Student: The target is a plasmid stabilization protein from Cyclobacterium.

Its sequence is: MKKLQVVWTDESLNDLEIIYDFLAEISRKSAKNVVQSILAKTRQLETFPESGSPHEANISIVGSYRFLVQGNYKIIYSIEGDALYVEAVVDTRQDPASLRF

The starting minibinder is: SGLVDVLYIIETAVRFIIDEGLGEEEVKKRTEKSQKAVEKLIEGDPELKEEVLELLDEDQEILTKRAEERKASEESKEHVKYYFDKMREHVQRQ

Folding the sequences together gives this model.
Amino acid sequence: MKKLQVVWTDESLNDLEIIYDFLAEISRKSAKNVVQSILAKTRQLETFPESGSPHEANISIVGSYRFLVQGNYKIIYSIEGDALYVEAVVDTRQDPASLRF
Amino acid sequence: SGLVDVLYIIETAVRFIIDEGLGEEEVKKRTEKSQKAVEKLIEGDPELKEEVLELLDEDQEILTKRAEERKASEESKEHVKYYFDKMREHVQRQ
Repeated sequence: MKKLQVVWTDESLNDLEIIYDFLAEISRKSAKNVVQSILAKTRQLETFPESGSPHEANISIVGSYRFLVQGNYKIIYSIEGDALYVEAVVDTRQDPASLRF
Repeated sequence: SGLVDVLYIIETAVRFIIDEGLGEEEVKKRTEKSQKAVEKLIEGDPELKEEVLELLDEDQEILTKRAEERKASEESKEHVKYYFDKMREHVQRQ
């Protein structure tokens, strides 16, 4: 069985940075744990890339996307060839109209 | 924040050490790659140094526990310890 490489885009790492900074205002330890859990959650995709659910992308975005949920966060990803790209991490409580995906 | 980038670097390296069963030379090479990447981040933000040192202590504890839960070999566990020891030494000198 072939393992895919999971690659975080600059945009998705920036999403994590924003999440970290927001949570760290309350607790740096909690912020680190949340970021770590999100990173760890995506490791399952190396072996089971289709284990996530289909994501209905914004009408202006072309492509086929899937997602995983970790805590309050939706991890949006796509598969291109032999690589899997984490495209975004969004708060599930956010207004969908404000999201880039 | 450079701290998220450091988390990503460390999690990726430790994953390879445990999951790929890297040999001693491959672990050394991976460790040096991590050292250089984190060094560049600290050069761009010197205040990051203390946060990275704290993170290294916390991550070592968490990842060692996860390695035991995943029944990693004794060799892999020794390589993870080597990685953190060398990362800590390098960051302290920055």

Every structure and every effect on binding discussed here is computed rather than measured. How does the binder replacement T12H affect recognition of the target?

Tutor: Predicted recognition suffers. T12, in the binder's first helix, hydrogen bonds to target R43. With histidine there, the binder cannot be placed reliably, so its new contacts are unknown.

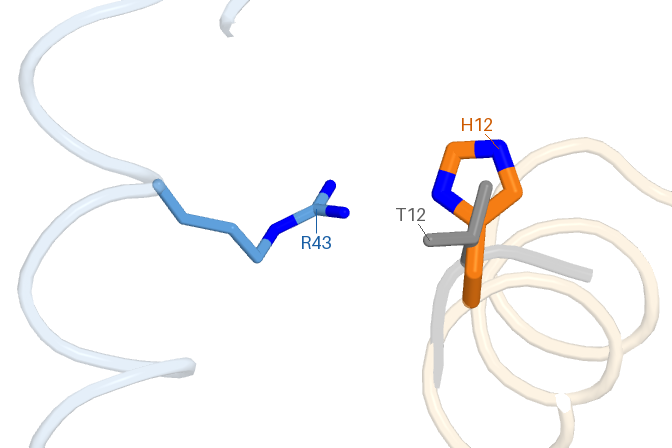
T12H beside target R43, with the old side chain in gray, the new one in orange and the target in blue. Throughout, dashed lines are the polar contacts of just the one model drawn; the discussion ignores those that don't recur across predictions.

Student: Is the T12W variant an improvement on the starting design?

Tutor: No, it is a predicted step backward, again without a dependable complex. Both histidine and tryptophan are larger than threonine, which suggests that a ring fits poorly beside target R43.

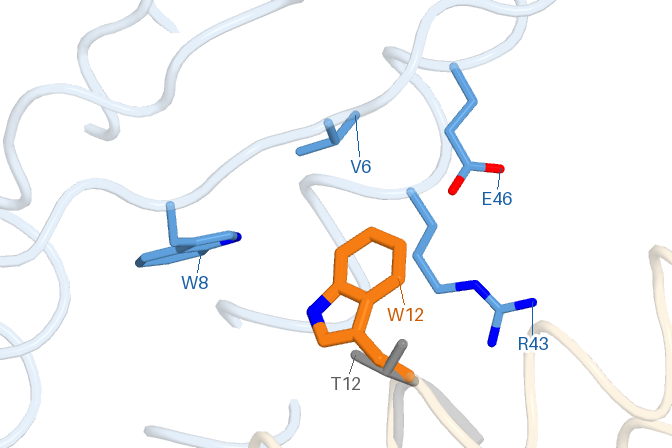
T12W with target V6, W8, R43 and E46.

Student: Is L7V bad news for binding?

Tutor: Yes, in the prediction it is. L7, in the first helix, rests against target K32, V35 and Q36. Valine leaves the binding arrangement uncertain, perhaps because it is too short to reach that surface.

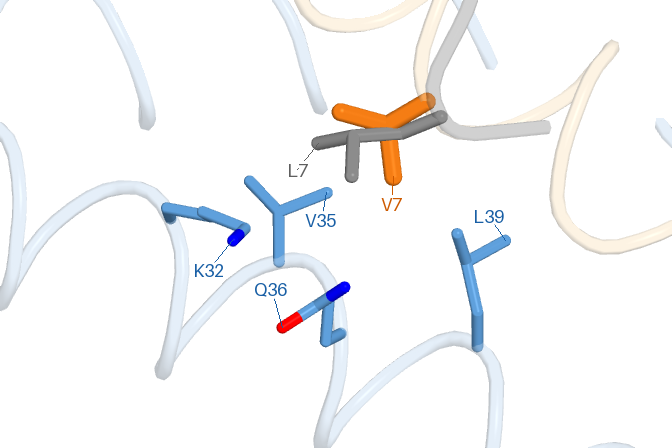
L7V with target K32, V35, Q36 and L39.

Student: What does L3I/E11Q do to recognition?

Tutor: Modelled recognition looks essentially the same, so neither first-helix replacement is kept. Isoleucine lies against target Y20 just as leucine does. E11 hydrogen bonds to target Q36, while glutamine bonds to that residue's backbone and touches target L39. Binder V4 also reaches target V35, with no clear net benefit.

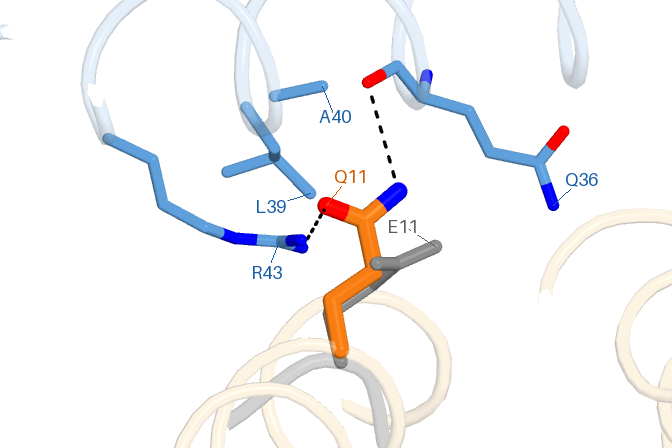
E11Q with target Q36, L39, A40 and R43.

Student: Does V4L improve on the best design so far?

Tutor: No, it is computed to be a step backward. V4, early in the first helix, nestles among target L16, E17 and Y20. Leucine yields no trustworthy structure of the complex, and its extra length may crowd this site.

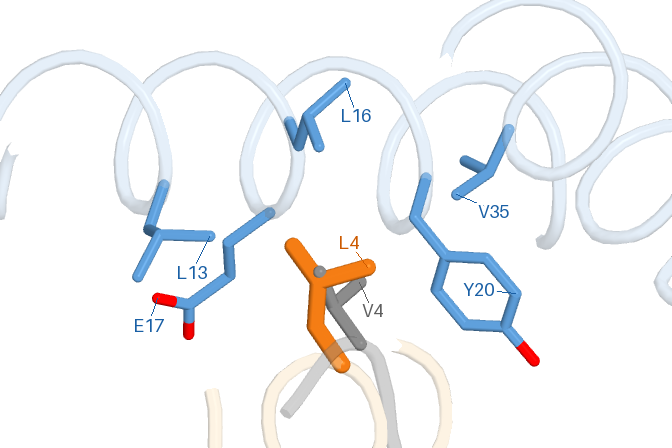
V4L with target L13, L16, E17, Y20 and V35.

Student: Would E11V/E54D be bad news?

Tutor: Yes, binding is predicted to worsen, and the binder's placement becomes unclear. Valine cannot make the side-chain hydrogen bond from E11 to target Q36. Shortening E54, in the third helix, might also strain its salt bridge with target R28. Either replacement could be responsible.

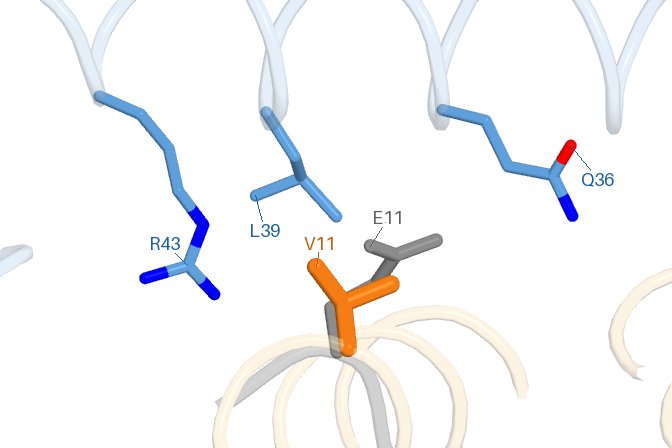
E11V with target Q36, L39 and R43.

Student: How does recognition respond to E11A alone?

Tutor: It suffers in the prediction. There is no reliable complex to inspect, but alanine lacks both the reach and the polar tip that E11 offers target Q36, which probably explains the loss.

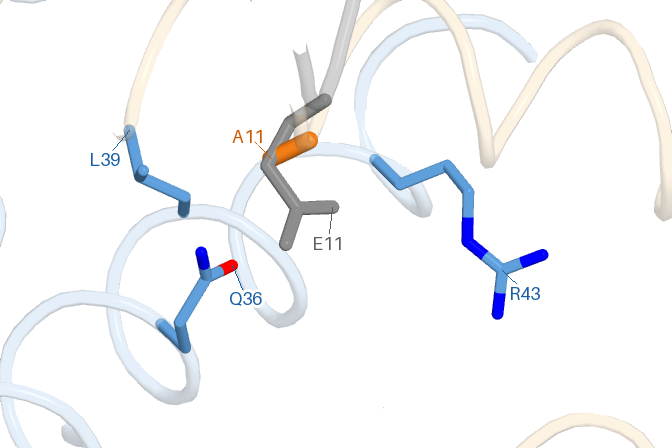
E11A with target Q36, L39 and R43.

Student: Is E11N/I62Q an improvement?

Tutor: No, it is a predicted step backward with an uncertain binding arrangement. Asparagine is polar but may be too short to stand in for E11 at target Q36. I62, in the third helix, only grazes target N33 and Q36, though its replacement could contribute too.

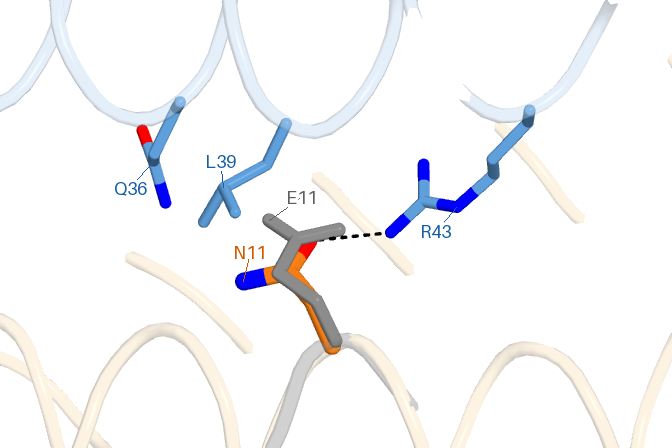
E11N with target Q36, L39 and R43.

Student: Is D5R bad news for the binder?

Tutor: No, it is very good news: predicted binding is far better, and this becomes the best design so far. D5, in the first helix, merely brushes target L13. Arginine forms salt bridges with target D10 and E17, hydrogen bonds to N14 and lies against L13 and E17. A long, positive side chain apparently suits this acidic patch, even though binder S1 loses its backbone hydrogen bond to target E17 and binder E54 its bridge to target R28.

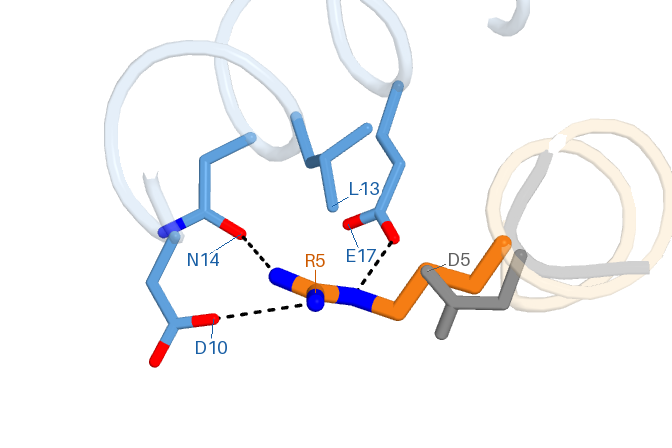
D5R with target D10, L13, N14 and E17.

Student: With R5 carried forward, what does D59M do to recognition?

Tutor: Predicted recognition is about the same, so D59 stays. This third-helix aspartate makes a salt bridge with target K32 and a hydrogen bond to Q36, whereas methionine only skims Q36. Those polar contacts seem to add little overall.

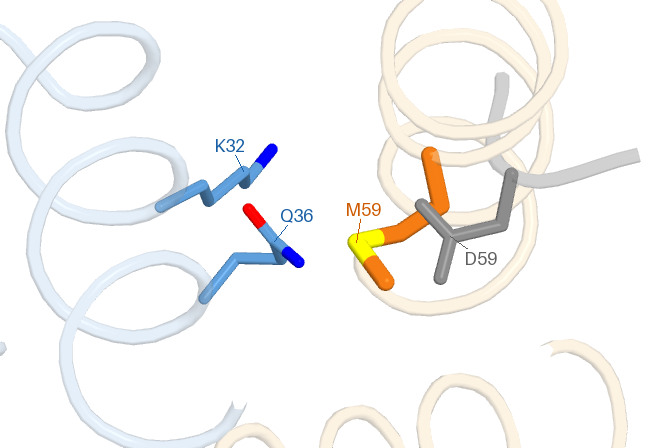
D59M with target K32 and Q36.

Student: Does R5V/R15E improve on the best design so far?

Tutor: No, it is a modelled step backward. Valine gives up the arginine's network at position 5 and hardly reaches target E17. Farther along the first helix, glutamate keeps the contact R15 has with target R43 and removes their like-charge pairing, but loses the salt bridge to target E46. Losing R5 is a plausible cause, though this variant cannot separate the replacements.

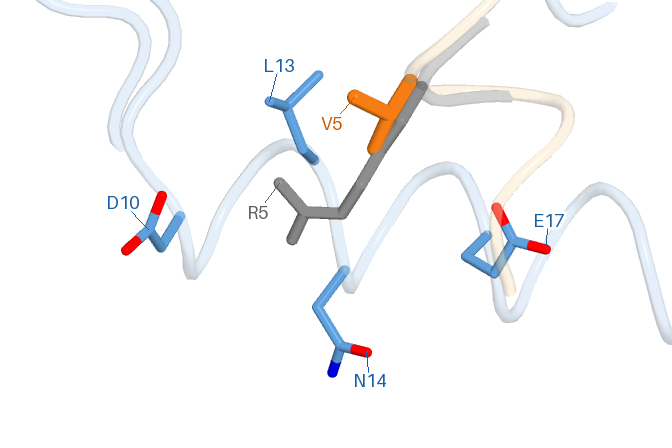
R5V with target D10, L13, N14 and E17.

Student: Is R5E/L7F bad news?

Tutor: Yes, predicted binding is far worse. Glutamate loses the bridges to target D10 and E17 and brings negative charge to an acidic patch. Phenylalanine touches target K32 and Q36, abandoning leucine's nonpolar partners V35 and L39. Binder Y8 also loses target L13, although binder E54 regains its bridge to target R28. Both replacements may hurt.

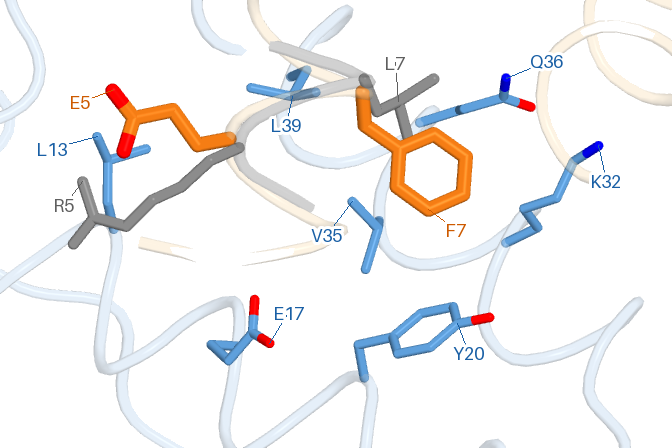
R5E/L7F with target L13, E17, Y20, K32, V35, Q36 and L39.

Student: What is the effect of R5M on recognition?

Tutor: Predicted recognition suffers greatly, and no convincing complex emerges. Methionine is long and flexible but cannot form salt bridges with target D10 and E17. Length alone therefore seems insufficient without arginine's charged, hydrogen-bonding tip.

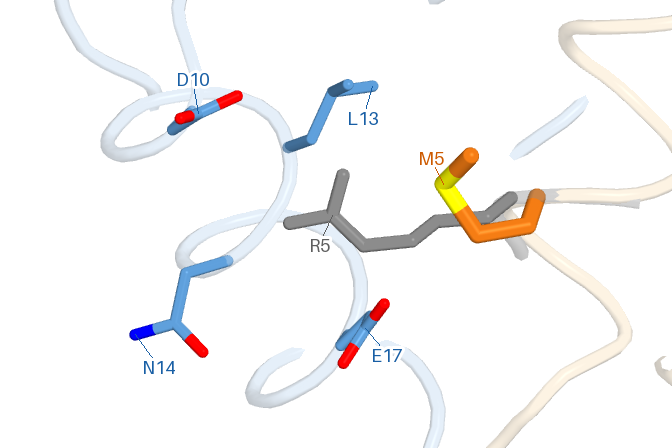
R5M with target D10, L13, N14 and E17.

Student: Is R15G/D59M an improvement?

Tutor: Yes, it is a predicted improvement, and both replacements are kept. Glycine gives up the bridge to target E46, but removes a positive charge beside target R43 and hydrogen bonds to it through the backbone. Binder E11 now settles against target L39 and A40, while binder E20 comes near the like-charged target E46. M59 again only grazes target Q36. Since D59M alone changes little, R15G probably drives the gain, perhaps by relieving repulsion and crowding.

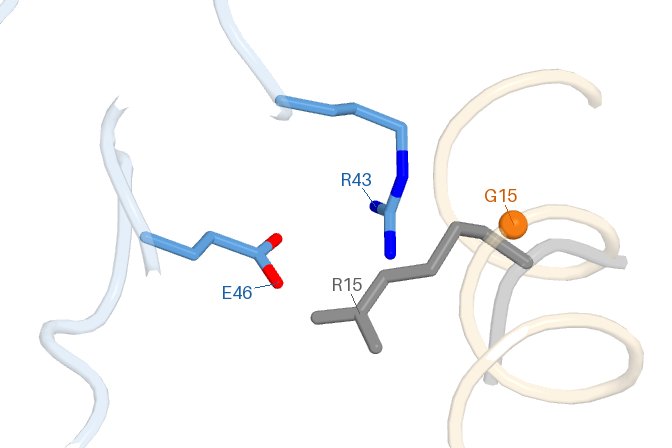
R15G with target R43 and E46.

Student: Would adding R66E be bad news?

Tutor: No, it is good news for predicted binding, and it joins the best design so far. R66, in the third helix, holds a positive charge near target R43. Glutamate turns that likely repulsion into a salt bridge, and binder E11 also gains close contact and a salt bridge with the same arginine.

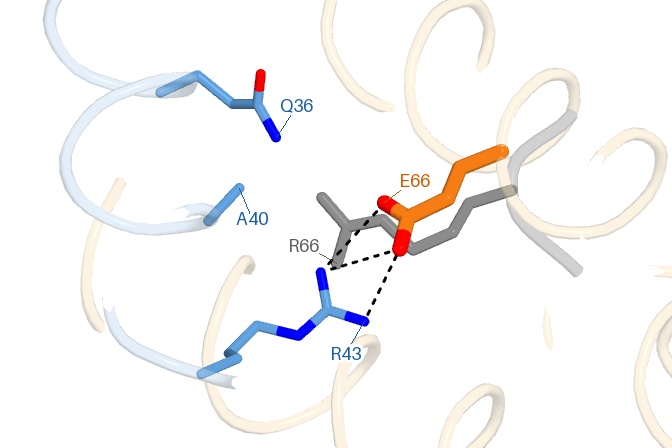
R66E with target Q36, A40 and R43.

Student: How does E51R/E66P affect recognition?

Tutor: Modelled recognition suffers badly. E51, in the third helix, scarcely meets target R28, and arginine there puts like charges together. Proline removes the bridge from E66 to target R43 and may distort the helix. Binder L3, V4 and E11 also lose their packing against target K32, V35 and R43 respectively, though binder G15 gains a backbone hydrogen bond to R43. Neither replacement can be singled out.

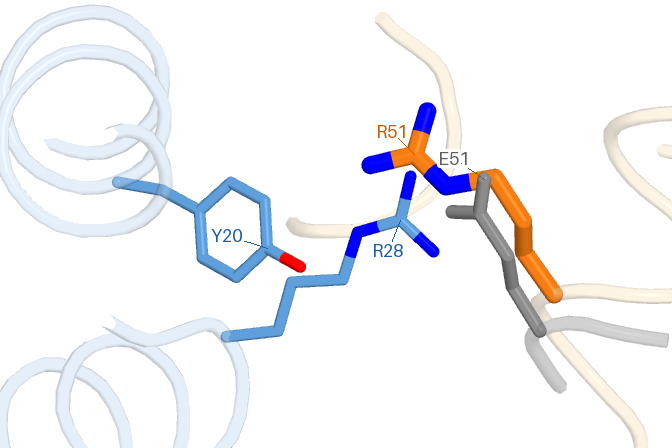
E51R with target Y20 and R28.

Student: Does E11T improve on the best design so far?

Tutor: No, it is a predicted step backward. E11 now lies along target Q36, L39, A40 and R43, with a hydrogen bond to Q36 and a salt bridge to R43. Short, uncharged threonine retains only L39. Binder Y8 loses target L39, and a new contact between binder M59 and target Q36 evidently does not compensate.

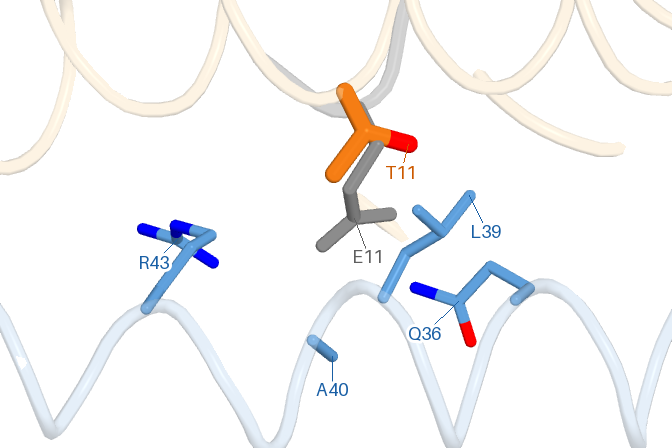
E11T with target Q36, L39, A40 and R43.

Student: Is E58Y bad news for binding?

Tutor: No, the prediction is neither good nor bad, so E58 stays in the third helix. Tyrosine still leans on target K32 but trades the salt bridge there for a hydrogen bond to the backbone of target N33. Binder L3 and E54 also lose their contacts with K32. The gains and losses may roughly cancel.

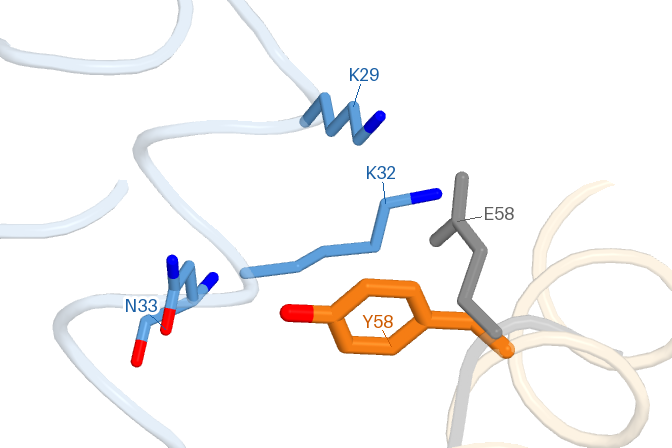
E58Y with target K29, K32 and N33.

Student: What happens to recognition with Y8I/E11T?

Tutor: It is predicted to suffer greatly. Y8, in the first helix, sits against target W8, L13 and L39 and hydrogen bonds to the W8 backbone. Isoleucine keeps L13 and L39 but loses W8. Threonine touches target L39 and R43 without glutamate's polar bonds. Binder V4 also loses target V35, and binder R5 loses target D10 and L13. The drop is larger than with E11T alone, suggesting that the tyrosine matters too.

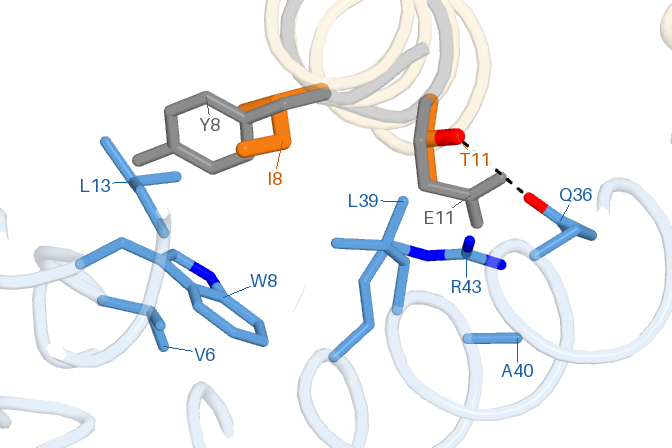
Y8I/E11T with target V6, W8, L13, Q36, L39, A40 and R43.

Student: Which design ranks best overall?

Tutor: The one carrying D5R/R15G/D59M/R66E, which is predicted to bind far better than the start and has a confidently modelled interface.

Its sequence is: SGLVRVLYIIETAVGFIIDEGLGEEEVKKRTEKSQKAVEKLIEGDPELKEEVLELLDEMQEILTKEAEERKASEESKEHVKYYFDKMREHVQRQ

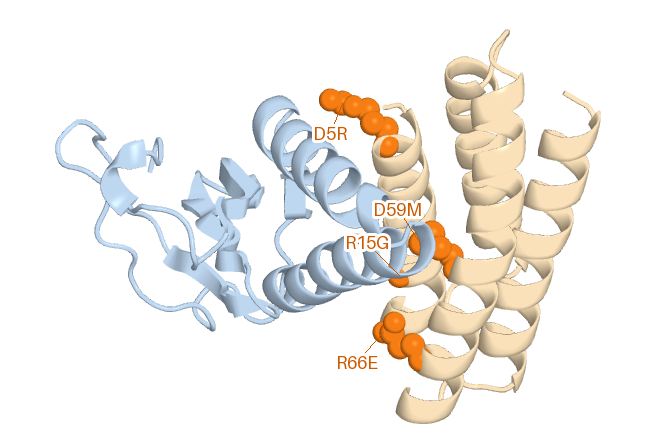
The whole final complex, with the target in pale blue, the binder in pale orange and the side chains that differ from the start as orange spheres.

Student: What does this target want from a binder?

Tutor: The predictions favor an interface carried mainly by the binder's first helix. Position 5 does best with arginine, facing the target's acidic patch; in the final complex it bridges to target D10 and rests on L13. Position 11 favors a long polar side chain reaching target Q36. Glutamate serves, and glutamine looks comparable on the starting design when paired with L3I.

For nonpolar contact, they favor valine at 4 against target L16, Y20 and V35, leucine at 7 against target V35, and probably tyrosine at 8 against target W8, L13 and L39. Around target R43, they favor threonine at 12, glycine at 15 and, from the third helix, glutamate at 66. Positions 58 and 59 tolerate the replacements tried.

The predictions argue against short side chains at 11, rings at 12, a longer residue at 4 or a shorter one at 7, and giving up R5. They also disfavor adding positive charge near target R43. Arginine beside target R28 and proline in the third helix deserve caution, although the evidence against them comes only from their combination.